The target is a HIRAN domain-containing protein from Gammaproteobacteria. Its binding site is built largely from loops, with contributions from helices and strands, and mixes aromatic side chains with charged and hydrogen-bonding groups.

Target sequence: MLLQESPLAGYQYHRAPGIWQFLQIGETLRLRREPANRYDRNAISVWFKNEHLGYVPRSENRTLAQMMDRGELLEGRIVRLLEDDNPWRRIRFSVFLST

The starting design is a minibinder of 93 residues: DEELEEEIEEAVDEGDEEVLDEIGDEPDDETLAALLRVYQKLKRKGRSLKLLIRAIRRFVKRFARKAKTEPFSPADYYMASTLAHEANEVEAQ

Computed backbone of the complex, before any changes:
């Protein structure tokens, strides 16, 4: 079940630039809760395999965080890759309920 | 750090952009947290963000430069990127 589509937050500071050539539309992304994140208790990190790509945007993460905290299984999927000067436009991903 | 947040808020209230620049001159995680909290507070209260946004933009540039030689945590990077993005969104309106 499709829940939302989001840009990747923090692209330029994590591993996505170093592995850009390995990212493809349709690739599965793992979502991990970071409830101890000192800036955002709703933080959700986004991963491709063992590479930390960035985060679900803070402005869009509250409902997803609550779902994950009550045990719902969420996964992501890359839906857009774009070479853009704005890092927030480079990767978009969908979030799905895995049921 | 309540004292740093008060200093930032006072500088905004007084229109003192030089004090804001001096506060952010040496970027660190404490200043990042304080800027975020003041930004959220002023935005929630519907107060002018123009002076603070300019200071945030300069701070994030210094933060990014310092990050090349001093590692910050993934959480620090996440929030610096978020703060810069939100500041740009406000100015686009």

All structures and binding changes here come from a computational model, not from measurement.

Helix 5 of the binder supplies most of the starting interface, reaching target Tyr13, His14 and Trp88 as well as Tyr39, Asp40, Tyr55 and Arg58. Binder helix 3 rests against the target loop bearing Arg38 and Tyr39. Each mutant is made from, and compared with, the best design so far, called the reference.

The first mutant carries Y78M. Binder Tyr78, in helix 5, lies against target Ala9, Asp40 and Tyr55 and forms a hydrogen bond with Asp40. Predicted binding is impaired, and the starting design remains the reference. The mutant cannot be placed reliably on the target. Methionine has neither a ring nor a hydroxyl, so it probably gives up both flat packing and the bond to the carboxylate.

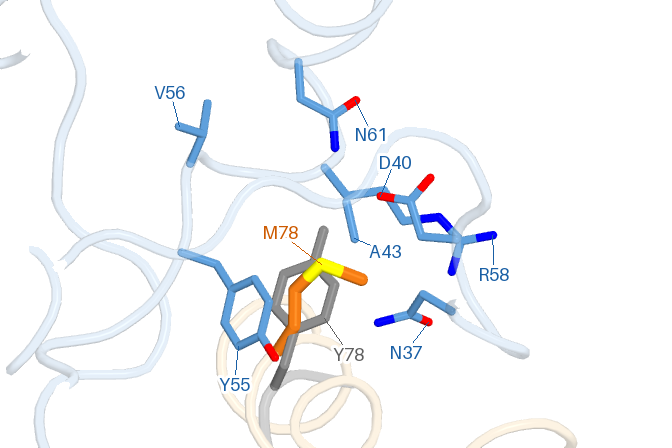
Y78M is shown with the old side chain in gray, the new one in orange, and target residues, including Asp40 and Tyr55, in blue. In every panel, a dashed line is a polar contact in that particular model; the text goes by what most predictions agree on, which may be fewer bonds.

The next mutant combines P74F, Y78F, H85L and E86S in helix 5. Binder Pro74 grazes target His14, His52 and Tyr55, Tyr78 bonds to target Asp40, His85 leans on target Trp88, and Glu86 has no steady partner. In the model this looks like a worse binder than the reference, and it is set aside. Its contacts are uncertain. Loss of the Tyr78 hydroxyl is a plausible cause, but any of the four replacements could contribute.

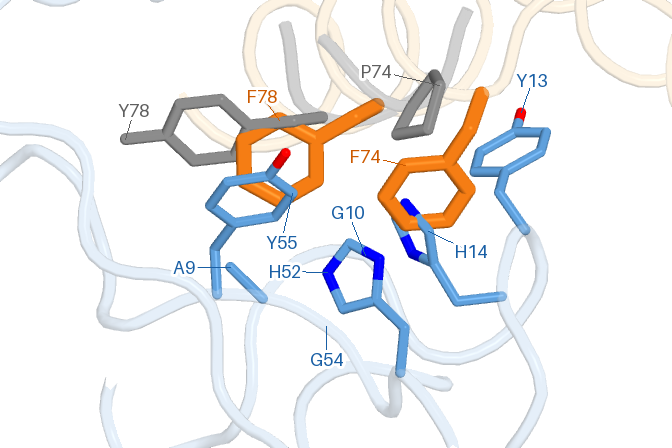
Y78F and P74F are shown near target His14, His52 and Tyr55, with the mutant laid onto the earlier design's pose.

S81L and T82Y enlarge two neighbors in helix 5. Binder Ser81 touches target Tyr13 and hydrogen-bonds to Trp88, while binder Thr82 rests on target Arg58. The sequence containing them is predicted to bind more loosely, so neither is kept. No dependable bound arrangement emerges. The larger side chains may crowd the interface, and leucine cannot make the hydrogen bond of serine.

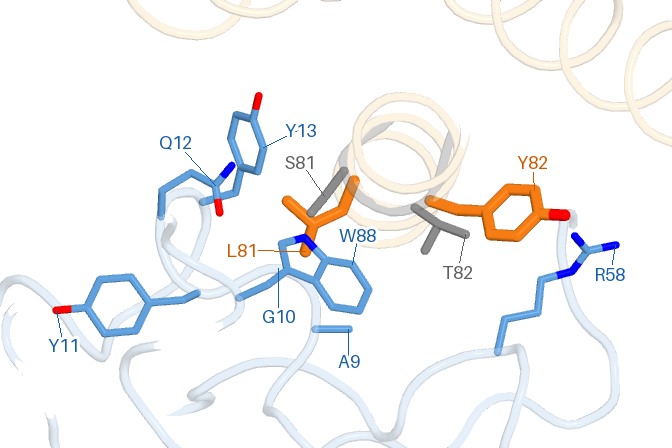
S81L and T82Y are shown near target Tyr13, Arg58 and Trp88, with the mutant superimposed on the earlier design's pose.

Another mutant pairs Y77F with S81D. Binder Tyr77 contacts target Tyr13 and His14, and Ser81 again meets target Tyr13 and Trp88. Placed in the reference, the pair shifts computed binding favorably, and both are carried forward. Phe77 keeps the contact with target Tyr13 but not His14. Asp81 retains the hydrogen bond to target Trp88, adds one to the backbone of Gly10, and fits against Gly10, Tyr13 and Trp88. A short carboxylate is well suited to accepting bonds from backbone and indole NH groups, which may explain the gain, although the two replacements are not tested separately.

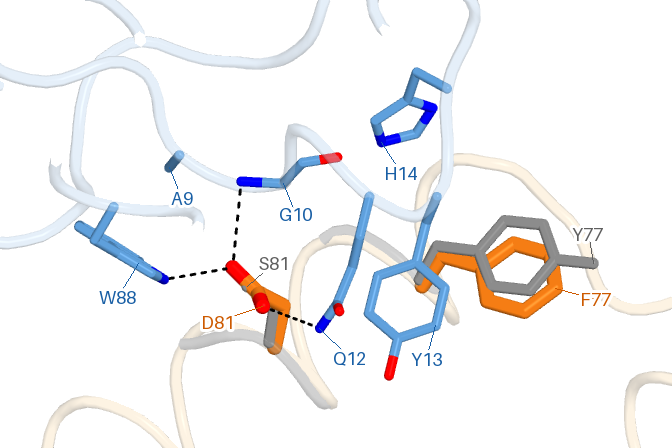
S81D and Y77F are shown with target Gly10, Tyr13, His14 and Trp88.

A33Y and F77P alter two helices at once. Binder Ala33, in helix 3, touches target Tyr39, and Phe77 touches target Tyr13. The predicted verdict is greatly worsened binding, and the reference stands. With no trustworthy structure of the complex, the reasons are inferred: proline lacks a backbone NH and may distort helix 5, while tyrosine may not fit where a methyl group sat.

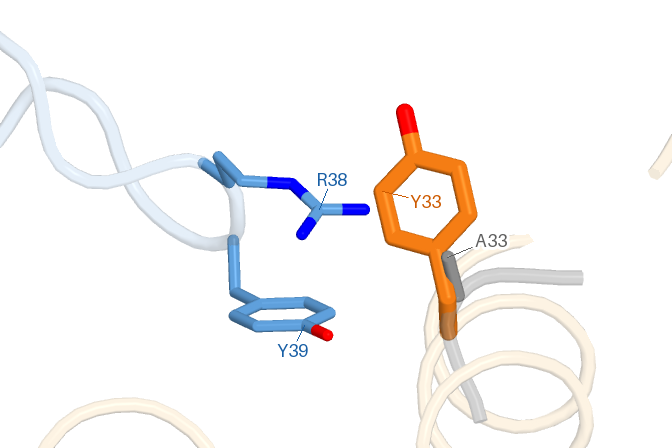
A33Y is shown beside target Arg38 and Tyr39.

The single replacement P74D changes a helix 5 proline that only brushes target His14, His52 and Tyr55. Set against the reference, the mutant is expected to bind more tightly, and it becomes the new reference. Asp74 settles against both target histidines and hydrogen-bonds to His52. The likely benefit is that a marginal contact becomes a definite polar one, since imidazole can donate a hydrogen bond to a carboxylate.

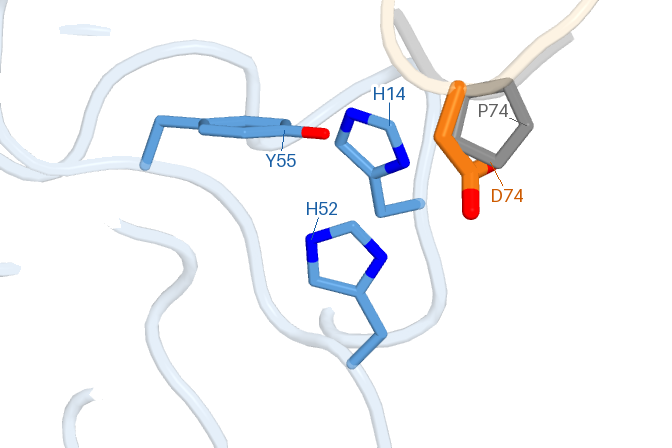
P74D is shown with target His14, His52 and Tyr55.

F77I and M79F come next. Binder Phe77 lies on target Tyr13, and Met79 spans target Tyr39 and Arg58. Modelled binding is severely impaired, and the pair is dropped. The new side chains cannot be located with confidence. A rigid ring may fit poorly where flexible methionine adapts to two partners, and isoleucine, branched close to the backbone, may suit the helix less well.

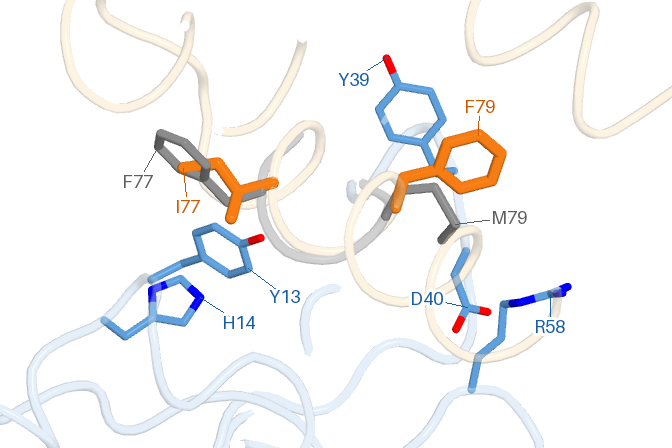
M79F and F77I are shown with target Tyr13, Tyr39 and Arg58.

M79V is then combined with H85F. Binder Met79 contacts target Tyr39 and Arg58, and His85 contacts target Trp88. This mutant looks like a far worse binder in the prediction, and the reference is unchanged. How it would sit on the target is unresolved. Valine may be too short to reach both partners of methionine. Both mutants at position 79 are consistent with a need for a long, flexible chain, but each carries a second replacement.

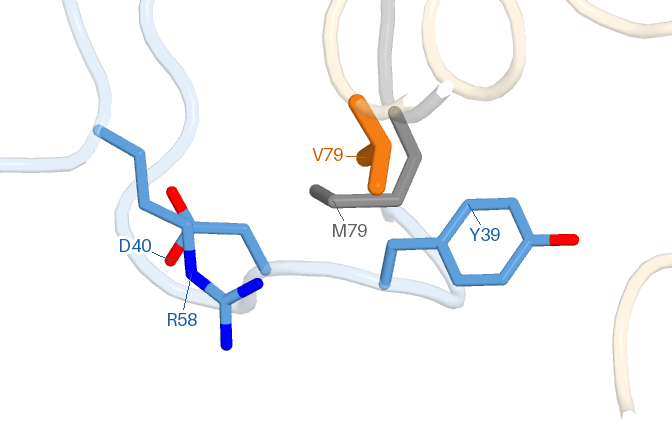
M79V is shown with target Tyr39, Asp40 and Arg58.

R37K exchanges one basic residue for another in helix 3, where binder Arg37 makes no lasting contact with the target. The sequence is predicted to bind about as tightly as the reference, which keeps its arginine. Lys37 also finds no partner, as suits a position outside the interface. A contact appears between binder Ala64 and target Tyr13, without evident benefit.

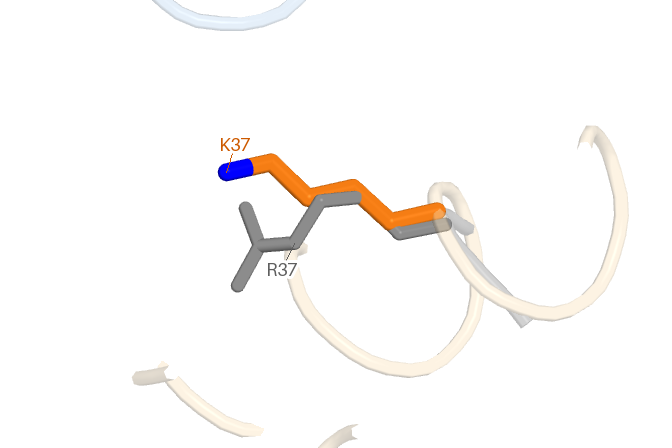
R37K is shown with no target residue near enough to be drawn.

D76E and Y78F are chemically conservative replacements in helix 5. Binder Asp76 touches and hydrogen-bonds to target Tyr39, while Tyr78 bonds to target Asp40 and lies against Asp40 and Tyr55. Together they shift computed binding very unfavorably, and neither is retained. The model gives no reliable complex. Phenylalanine cannot bond to target Asp40 as tyrosine does, and the extra methylene of glutamate may misplace its carboxylate, so two polar anchors may be lost together.

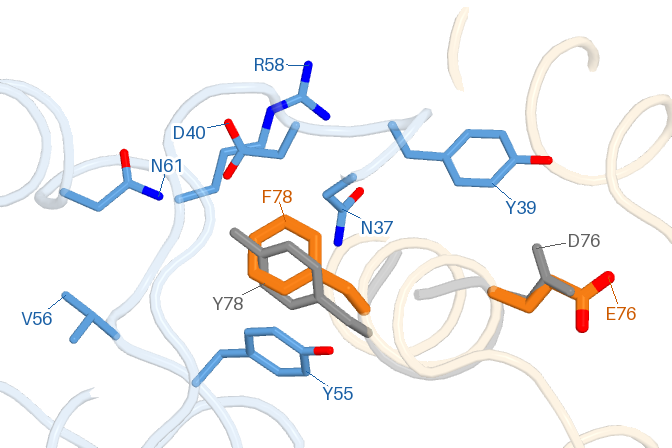
Y78F and D76E are shown with target Tyr39, Asp40 and Tyr55.

D76E appears again, now with T82E. The original residues are binder Asp76, bonded to target Tyr39, and Thr82, against target Arg58. The computed verdict is much worsened binding, so the reference holds. Glutamate might seem a natural partner for the arginine, but no credible bound structure supports such a pairing. The recurrence of D76E casts suspicion on it without clearing T82E.

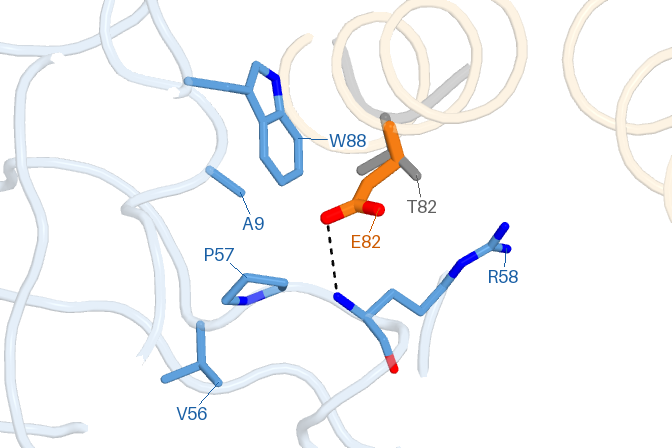
T82E is shown with target Val56, Pro57, Arg58 and Trp88.

A67I enlarges a helix 4 alanine that has no steady contact with the target. Compared with the reference, the mutant is predicted to bind far more weakly, and it is not adopted. Its placement is uncertain, and the contacts do not explain the loss.

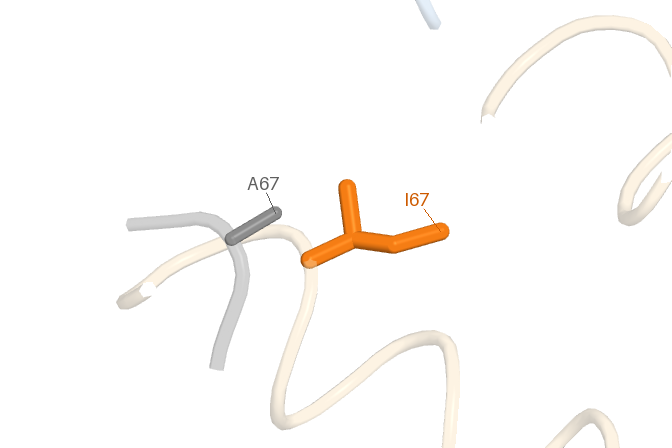
A67I is shown with no target residue within drawing range.

The following mutant combines D29S, A67I, A75D and F77K. Binder Asp29 forms a salt bridge with target Arg38, Ala67 has no regular partner, Ala75 touches target Tyr39, and Phe77 touches target Tyr13. Predicted binding is improved, and all four enter the reference.

Asp75 now lies along target Asn37, Arg38 and Tyr39, hydrogen-bonding to Asn37 and the backbone of Arg38, despite the like charge of target Glu34 nearby. Ser29 hydrogen-bonds to target Arg38, Ile67 reaches target Tyr13, and Lys77 lies against target Tyr13 and His14. Elsewhere, binder Tyr78 gains contact with target Asn37, while Asp74 loses its bond to target His52. The added bonds to the loop are a plausible source of the gain, but no replacement can be credited alone. A67I, so damaging by itself, evidently depends on its context.

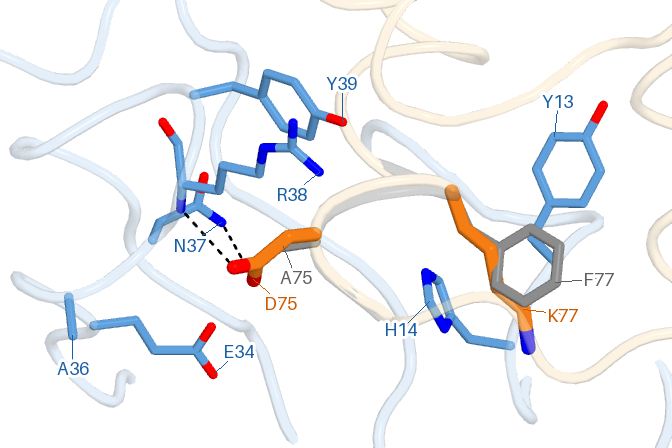
A75D and F77K are shown with target Tyr13, His14, Glu34, Asn37, Arg38 and Tyr39.

E30I and T82V make two polar positions hydrophobic. Binder Glu30, in helix 3, forms a salt bridge with target Arg38 in this reference, and Thr82 rests on target Arg58. The model makes this look like a much worse binder, and it is discarded. Its contacts cannot be assigned. Isoleucine cannot form the salt bridge, and valine keeps the shape of threonine without its hydroxyl, so lost polarity beside either arginine may be responsible.

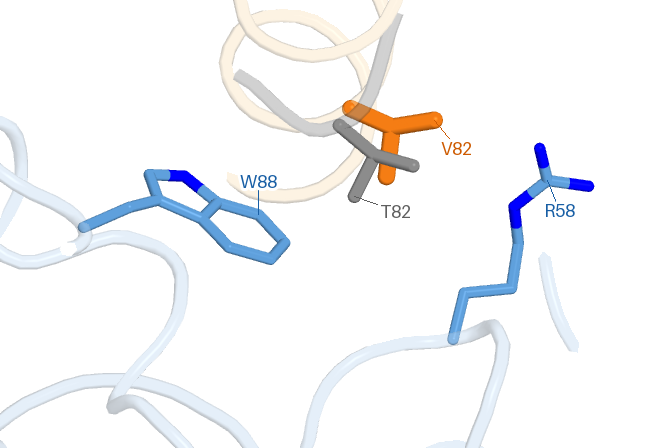
T82V is shown with target Arg58 and Trp88.

L32M replaces a helix 3 leucine that sits against target Tyr39. The sequence containing it is expected to bind more loosely, and Leu32 stays. Met32 touches the same tyrosine, so the contacts alone do not account for the difference. Branched leucine may simply fit the ring better and lose less freedom on binding.

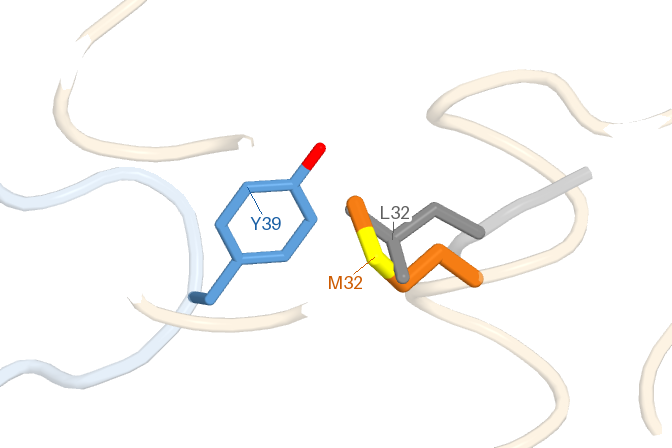
L32M is shown beside target Tyr39.

V60K and I67N both lie in helix 4, where binder Val60 has no persistent target contact and Ile67 touches target Tyr13. Placed in the reference, they shift predicted binding favorably, and both are kept. Lys60 only skims target Gln12 and Tyr13, and Asn67 preserves the contact with Tyr13. Other contacts appear at unchanged positions: binder Phe63 meets target Tyr13, Tyr78 hydrogen-bonds to target Asn61, and Glu86 forms a salt bridge with target Arg58. The pair may therefore act indirectly, by adjusting how the binder sits.

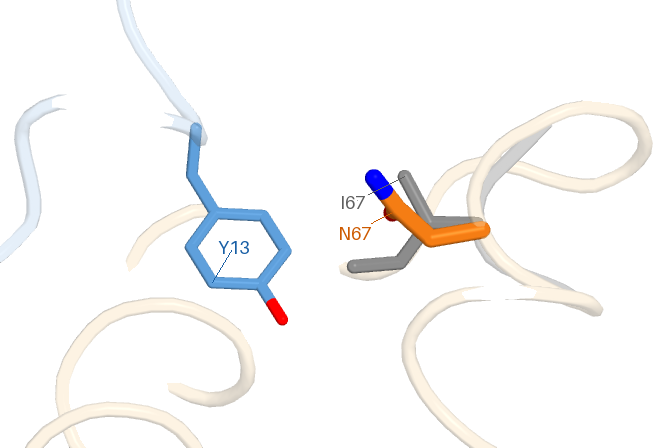
I67N is shown beside target Tyr13.

This last mutant is the best design overall, with predicted binding far better than at the start and a confidently modelled interface. Its net replacements are D29S, V60K, A67N, P74D, A75D, Y77K and S81D.

Final sequence: DEELEEEIEEAVDEGDEEVLDEIGDEPDSETLAALLRVYQKLKRKGRSLKLLIRAIRRFKKRFARKNKTEPFSDDDKYMADTLAHEANEVEAQ

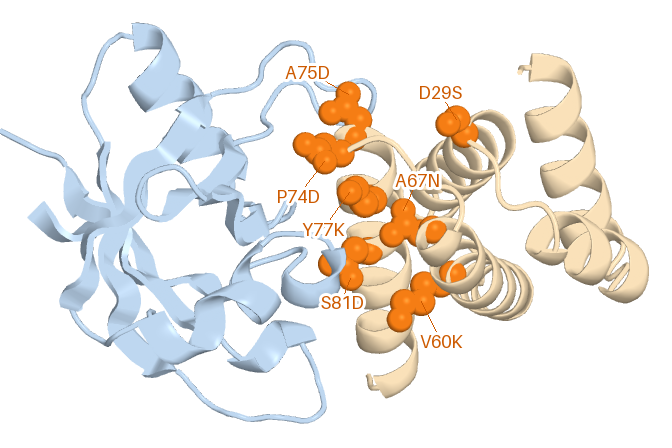
The final complex is shown with the target in pale blue, the binder in pale orange, and the side chains that differ from the start as orange spheres.

Against this target, the predictions favor a helix 5 rich in short hydrogen-bond acceptors: Asp74 beside target His14, Asp75 at target Asn37 and the Arg38 backbone, Asp76 at target Tyr39, and Asp81 among target Gly10, Gln12 and Trp88. They favor tyrosine at binder position 78, bonding to target Asp40 and Asn61. Around these polar anchors, binder Leu32, Leu36 and flexible Met79 cover target Tyr39, and binder Phe63, Asn67 and Lys77 surround target Tyr13. Binder Thr82 and Glu86 meet target Arg58, and His85 rests on target Trp88.

The predictions disfavor methionine at binder position 32 or 78, and isoleucine introduced alone at 67. With less certainty, because the replacements come in groups, they also argue against removing the Tyr78 hydroxyl, lengthening Asp76, replacing Met79, Thr82 or His85, losing the charge at 30, adding bulk at 33 or 81, and placing proline or isoleucine at 77.